Side-chain changes in a minibinder against rubrerythrin

The starting design was a 79-residue helical minibinder that laid its second helix across a helical face of its target, bacterial rubrerythrin. All structures and binding effects described here were computed, not measured.

Target sequence: MSVQPNSTFNANEVFEMAINIEKQGEQFYLKAADLFEEPAVQKLLRGLAHMEVDHQRTFRAMRDDLLKDESYAQGFDPDGLTASYLHAMTSGVVFDTETEPASRLSSEEGLKDVLKMGIEAEKNSIVFYTGIKGIVPDSLGKDKVDRIIEEEMKHVVLLSDAIASIAGD

Starting binder sequence: SKREKEIELEKILDDFLDKIEEFGEENGLSKNEIALYRIGDWLDFEGELSEAGDSITVDEMEEKLEEWYEDFKEEILSR

Folding the sequences together gives this model.
């Protein structure tokens, strides 16, 4: 029998998962930018990667703040159920940087496909961060998680607008 | 004040994005290209602010935007 099932599977591990999701997003957008020669496309995709770096910093700061308070080190998830759920969410891969984006054409259709993949990944991130929001105390950064969720929603809108601009001219 | 700084930052960003659009139109960029550049620059601006936190001044951000505008012009004129 495990001595302490999931007692160390706490807010620190949840924030590490969030940081890794944002790293995957950064890598996805940078790889996607390398697939296109159009400078305007590269600018958009690198801009999205830049925002994923910002989110990594925010989650790291929240994790560091939580680690300073030992009462939260054991976590808000005594049965480990929320953390197990969040692990299951990430095992389905939020940003898949290993699937063949290189099979994409350097055409407007290829760009739309990349942007749609980005939209789906941002939606999945929102679901994951909503779960994080449920375990973060108000005093320790729930509002910061809300801000990141709002930024991810802005990314969905921006990507959707970019797709519409390509299609509708 | 913090709110006053935010207002000034929004203004220099809006002015910069307007310059991107104007130069792009004058130099034959499509509406699609202009939109992608403006969105990308908006994202970069937000990222720079987040990285710098409260330490970056309005003047420093304006200098960065001037550099970005010169880079944009050079890129477009070299097409």
């Amino acid at each position: 029998m495990s001595v302490q099932p999931n007692s160390t599977f706490n807010a620190n591990e949840v924030f590490e998962m969030a940081i890794n999701i944002e790293k995957q997003g950064e890598q996805f957008y940078l790889k996607a930018a390398d697939l296109f020669e159009e400078p305007a496309v590269q600018k958009l995709l690198r801009g999205l990667a830049h925002m994923e770096v910002d989110h990594q910093r925010t989650f790291r700061a929240m994790r560091d703040d939580l680690l300073k308070d030992e009462s939260y080190a054991q976590g808000f998830d005594p049965d480990g159920l929320t953390a197990s759920y969040l692990h299951a969410m990430t095992s389905g891969v939020v940003f898949d940087t290993e699937t063949e984006p290189a099979s994409r054409l350097s055409s407007e259709e290829g760009l739309k496909d990349v942007l749609k993949m980005g939209i789906e990944a941002e939606k999945n991130s929102i679901v994951f961060y909503t779960g994080i929001k449920g375990i973060v105390p108000d005093s320790l950064g729930k509002d910061k998680v809300d801000r990141i969720i709002e930024e991810e929603m802005k990314h969905v809108v921006l990507l959707s607008d970019a797709i519409a601009s390509i299609a509708g001219d | 004040s913090k709110r006053e700084k935010e207002i000034e930052l929004e203004k220099i960003l809006d002015d910069f994005l307007d310059k991107i659009e104007e130069f792009g139109e004058e130099n034959g960029l499509s509406k699609n290209e202009i939109a992608l550049y403006r969105i990308g620059d908006w994202l970069d601006f937000e990222g720079e602010l987040s990285e710098a936190g409260d330490s970056i001044t309005v003047d420093e951000m304006e200098e960065k935007l001037e550099e970005w505008y010169e880079d944009f012009k050079e890129e477009i004129l070299s097409r």

Along that helix, binder L36, I39, W42 and L43 met a largely nonpolar strip that included target A40, V41, L44, L48, M51 and L158. Beside it, binder Y37 lay against target P39, A40 and K43, while binder D41 and D44 formed salt bridges with the same lysine. At the ends, binder N32 hydrogen-bonded to target S165 and D169, and binder S50 to target D54. Each mutant was compared with the baseline, the best design up to that point.

1. The first mutant changed L to G at position 36, where the leucine had rested on target A40 and V41. The result was a predicted loss, and the leucine stayed. No reliable bound arrangement emerged, but glycine presumably gave up nonpolar contact and may also have loosened the helix.

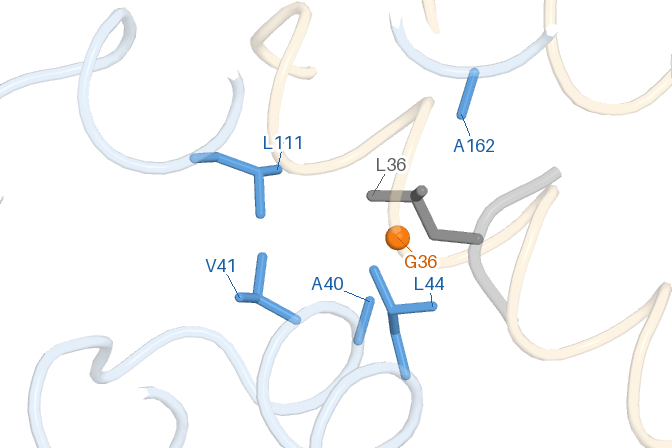
L to G at binder position 36 near target A40 and V41, with the old side chain gray, the new residue orange and target residues blue. Throughout, dashed lines are the polar contacts of just the one model drawn; the description keeps to bonds found in a majority of the models.

2. Next, L to I at position 36 was paired with G to Y at position 40. The leucine had covered target A40 and V41, and the glycine had just grazed target K43, L44 and G47. The pair was expected to reduce affinity and was set aside. The binder could not be placed with confidence, so a poorly fitting isoleucine and a crowded tyrosine both remained possible causes.

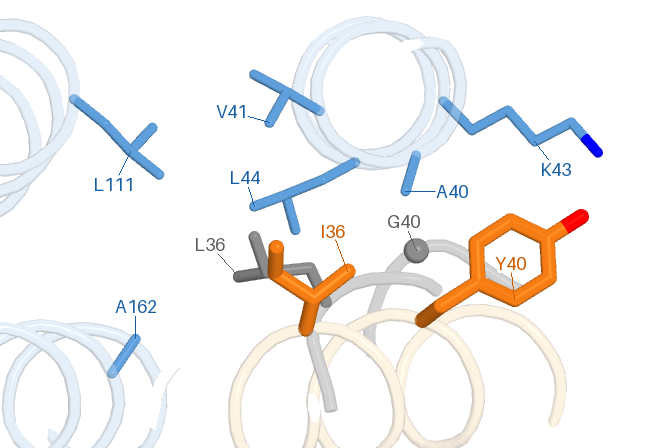
L to I at position 36 and G to Y at position 40, with target A40, V41, K43 and L44.

3. This mutant combined N to Y at position 32 with L to A at position 36. The asparagine had hydrogen-bonded to target D169 and the backbone of S165, while the leucine met target A40 and V41. It was predicted to bind more weakly, leaving the baseline unchanged. Its position on the target was uncertain; lost hydrogen bonds, a smaller nonpolar surface or both could have been responsible.

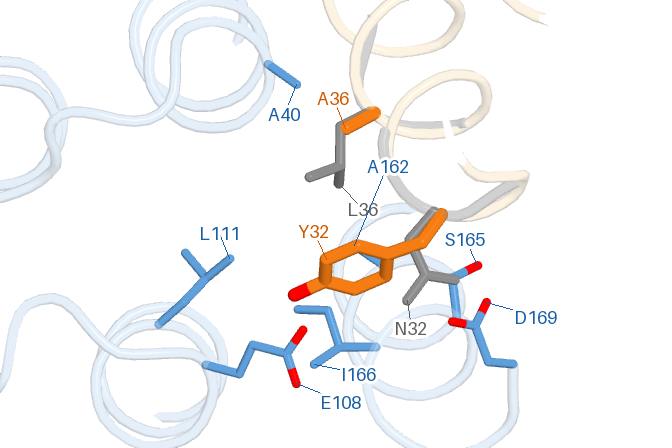
N to Y at position 32 and L to A at position 36, overlaid on the earlier design's pose near target A40, S165 and D169.

4. W to Y at position 42 came with G to L at position 47. The tryptophan had lain against target K154 and L158, and the glycine had scarcely reached target H50 and M51. Together they gave a predicted gain, and both entered the baseline. The tyrosine kept target L158, while the leucine settled against target H50, M51 and D54. Filling that space with a helix-friendly side chain was a plausible benefit, although neither change was tested alone.

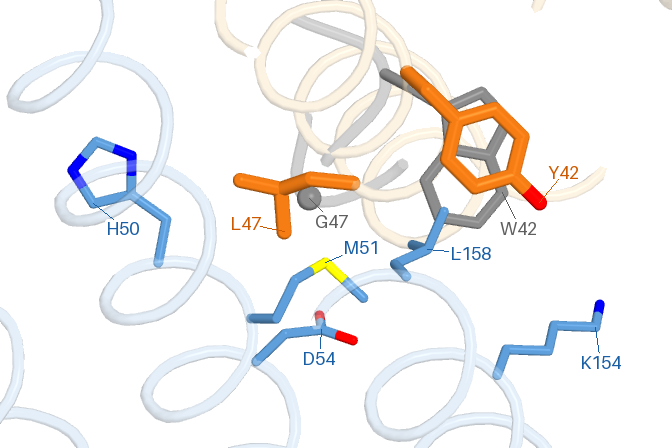
W to Y at position 42 and G to L at position 47, with target H50, M51, D54, K154 and L158.

5. S to K at position 50 replaced a serine hydrogen-bonded to target D54. The change was predicted to be tolerated, with no clear effect, and was not carried forward. The lysine formed salt bridges with target D54 and E151, which perhaps only repaid the cost of ordering a long side chain and displacing its water.

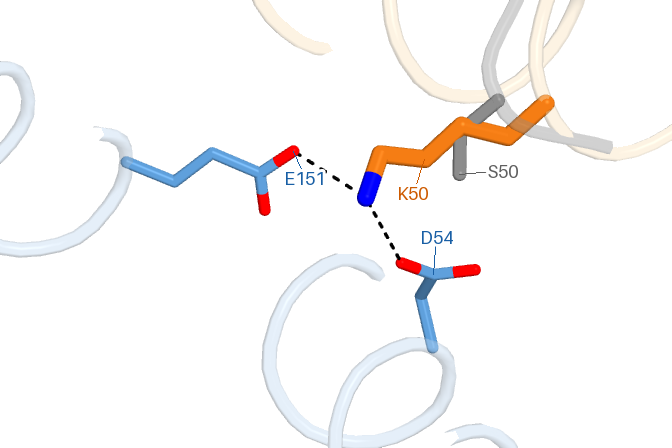
S to K at position 50, with target D54 and E151.

6. A to L at position 35 enlarged a residue that had only brushed target S165. This was predicted to be advantageous and joined the baseline. The leucine made just glancing contact with target D161, A162 and S165. Elsewhere, binder I39 left target A162, and binder E51 no longer sat near the like-charged target D54. Some extra surface coverage or eased repulsion may have helped, but the contacts offered no firm explanation.

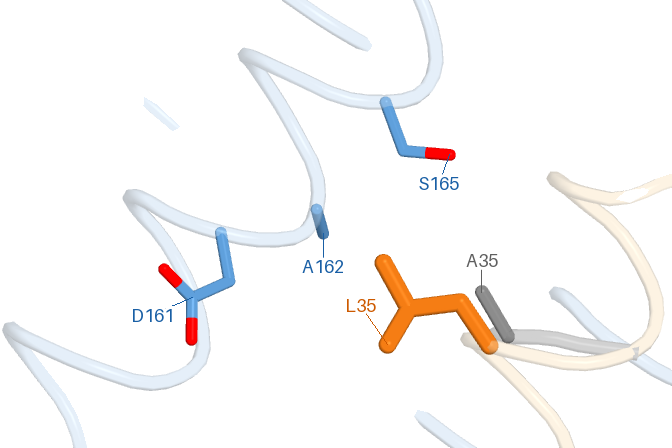
A to L at position 35, beside target D161, A162 and S165.

7. D to Y at position 41 removed an aspartate that had both touched target K43 and formed a salt bridge with it. A large predicted gain followed, making this mutant the baseline. The tyrosine lay against the same lysine without a charge pair. Its ring probably covered the lysine's hydrocarbon stem better, and binder D44 was already available to pair with the charged tip.

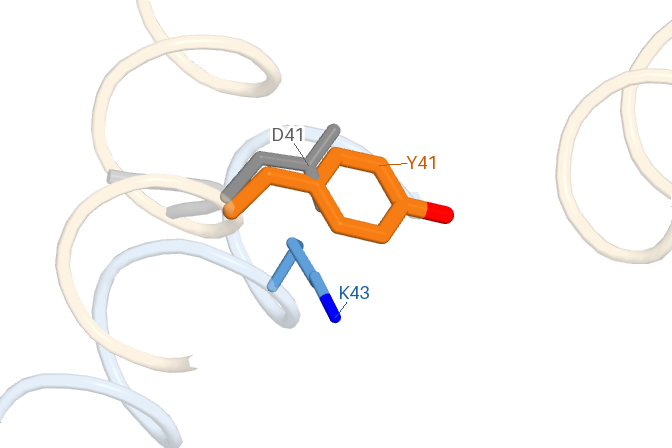
D to Y at position 41, beside target K43.

8. L to W at position 43 altered a residue seated on target G47, L48 and M51. The mutant was predicted to bind much more weakly and was dropped. The tryptophan kept those neighbours and also reached target L44, H155 and L158. The wider reach likely reflected a ring too bulky for the space between the target helices, so touching more did not mean fitting better.

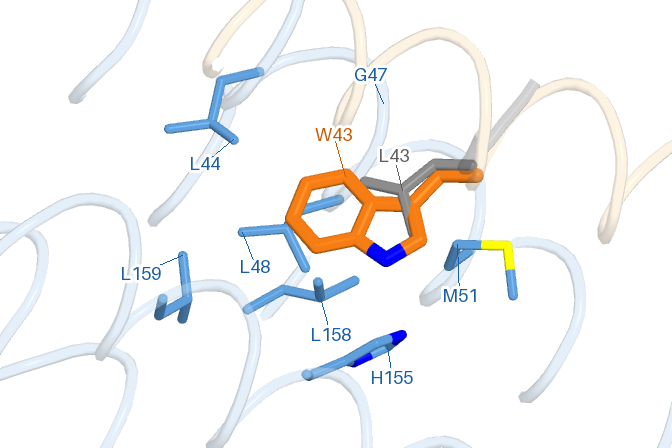
L to W at position 43, among target L44, G47, L48, M51, H155 and L158.

9. Y to E at position 41 exchanged the ring lying on target K43 for an acid. This was expected to reduce affinity, so the tyrosine was retained. The glutamate touched the lysine and restored a salt bridge. With both acids faring worse than tyrosine, the position appeared to benefit more from a broad contact surface than from an opposite charge.

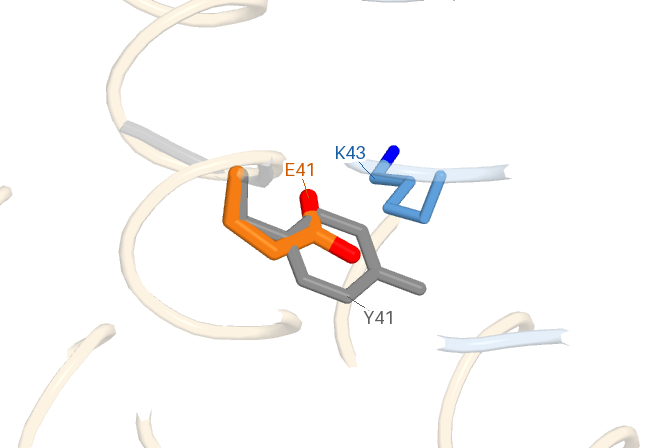
Y to E at position 41, with target K43.

10. L to Y at position 35 replaced a leucine that, in the current baseline, leaned on target D161. The change was predicted to be damaging and was not kept. The tyrosine contacted target D161, A162 and S165, and binder E51 again approached the like-charged target D54. The rigid ring may have shifted the helix into a less favorable seat.

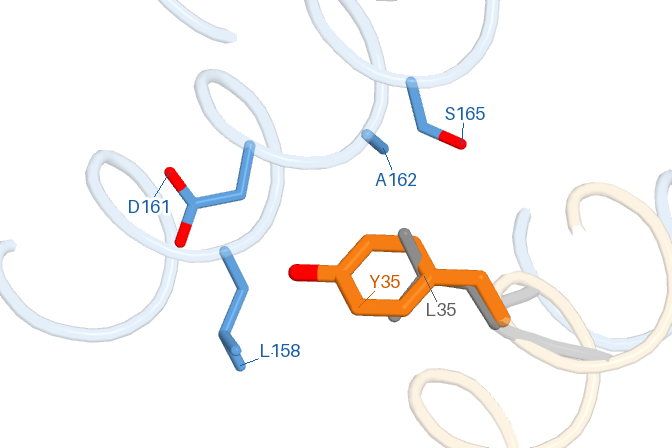
L to Y at position 35, with target L158, D161, A162 and S165.

11. On the binder's third helix, E to V at position 75 changed a residue that by now only skimmed target P39. Predicted binding was about the same, and the baseline stood. The valine made no consistent target contact, suggesting that this peripheral position contributed little.

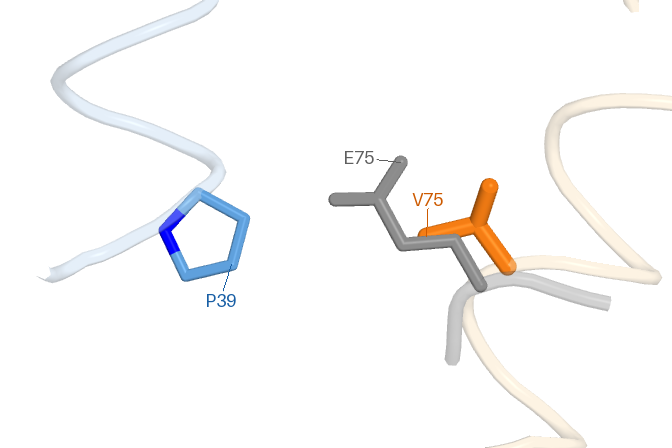
E to V at position 75, with target P39.

12. L to Y at position 43 returned to the leucine on target G47, L48 and M51. The predicted loss was large, and the leucine was kept. The tyrosine met target G47, L48, H155 and L158, but neither it nor binder L47 held on to target M51. As with tryptophan, an aromatic ring seemed to be the wrong shape for this site, and burying a hydroxyl may have added a cost.

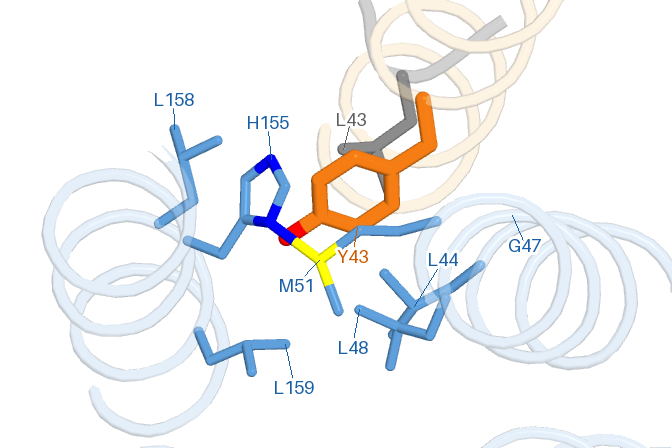
L to Y at position 43, among target G47, L48, M51, H155 and L158.

13. L to S at position 35 put a small polar residue in place of the leucine against target D161. The mutant was predicted to bind more weakly and was discarded. The serine hardly reached target S165, although binder I39 regained target A162. Since alanine, serine and tyrosine all trailed leucine, a medium-sized aliphatic side chain seemed the best match.

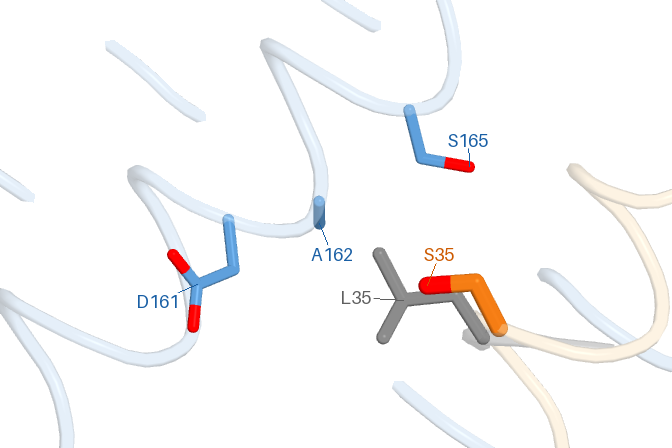
L to S at position 35, near target D161, A162 and S165.

14. L to K at position 35 was combined with L to V at position 36. The first leucine had touched target D161, the second target A40 and V41. The pair was predicted to be severely damaging, and neither change was adopted. The lysine lay on target S165 without pairing with D161, while the valine met target A40, V41 and L44. Binder N32 lost its hydrogen bond to target S165, and binder E33 and L43 left target A40 and G47, respectively. That pattern suggested a shifted helix, but could not be assigned to either change alone.

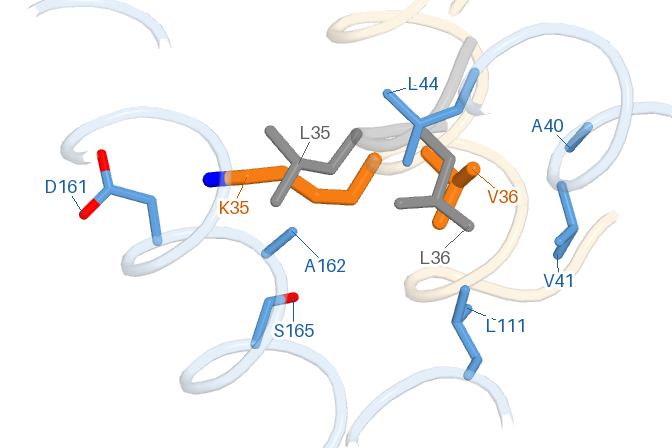
L to K at position 35 and L to V at position 36, with target A40, V41, L44, D161 and S165.

15. Y to H at position 37 replaced the ring spanning target P39, A40 and K43. It was expected to reduce affinity sharply, so the baseline held. The histidine kept target A40 and K43 but missed P39, and new hydrogen bonds from binder S30 and N32 to target D169 did not compensate. The smaller, more polar ring probably covered this patch less well.

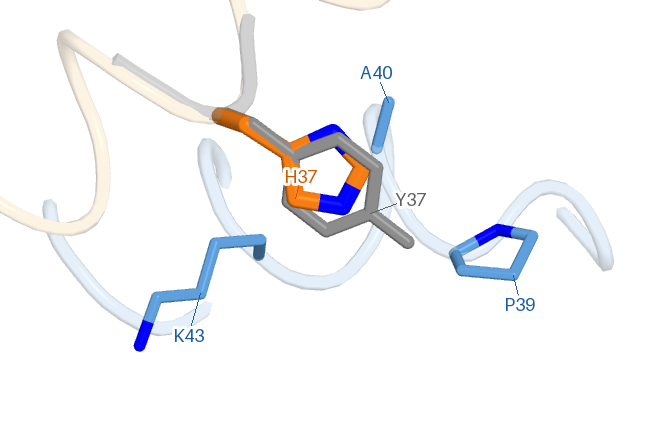
Y to H at position 37, with target P39, A40 and K43.

16. I to K at position 39 came with G to Y at position 40. The isoleucine had bridged target L44 and L158, while the glycine lightly touched target K43 and L44. The outcome was a large predicted loss, and both changes were rejected. The lysine kept target L158 and formed a salt bridge with D161 but left L44; the tyrosine pressed against target K43, L44 and G47. Binder N32 lost its hydrogen bond to target S165, and binder E33 and Y37 came away from target A40 and P39, respectively. A charge in the nonpolar strip, a ring wedging the helices apart, or both could have been the cause.

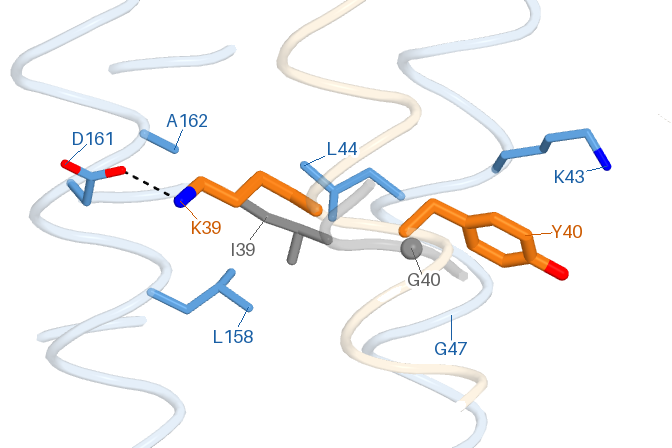
I to K at position 39 and G to Y at position 40, with target K43, L44, G47, L158 and D161.

The best design overall was mutant 7, which had a confidently modelled interface and was predicted to bind much more tightly than the start. It carried A to L at position 35, D to Y at position 41, W to Y at position 42 and G to L at position 47.

Final binder sequence: SKREKEIELEKILDDFLDKIEEFGEENGLSKNEILLYRIGYYLDFELELSEAGDSITVDEMEEKLEEWYEDFKEEILSR

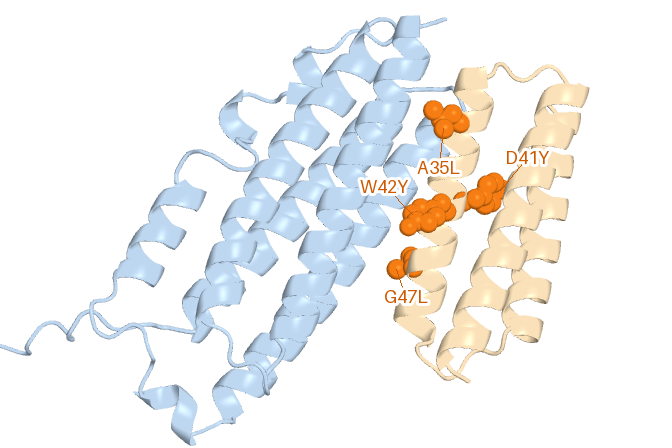
The whole final complex, with the target pale blue, the binder pale orange and the side chains that differ from the start as orange spheres.

Against this target, the predictions favored a binder helix with aliphatic side chains down its centre: L36 on target A40 and V41, I39 between target L44 and L158, and L43 on target G47, L48 and M51. On the flanks they favored leucine at binder position 35, tyrosine at 37 over target P39, and tyrosine at 41 along target K43. Binder Y42 and L47 were favored as a pair. Binder N32, D44 and S50 supplied polar contacts to target S165, K43 and D54, respectively.

The predictions argued against large aromatic rings at binder position 43, histidine at 37, acids at 41, and small or aromatic residues at 35. Every mutant lacking binder L36 or G40 also fared worse, as did the one with lysine at 39, although among those changes only glycine at 36 was tested alone. On the whole, they favored side chains sized to the target's nonpolar surface over extra bulk or additional salt bridges.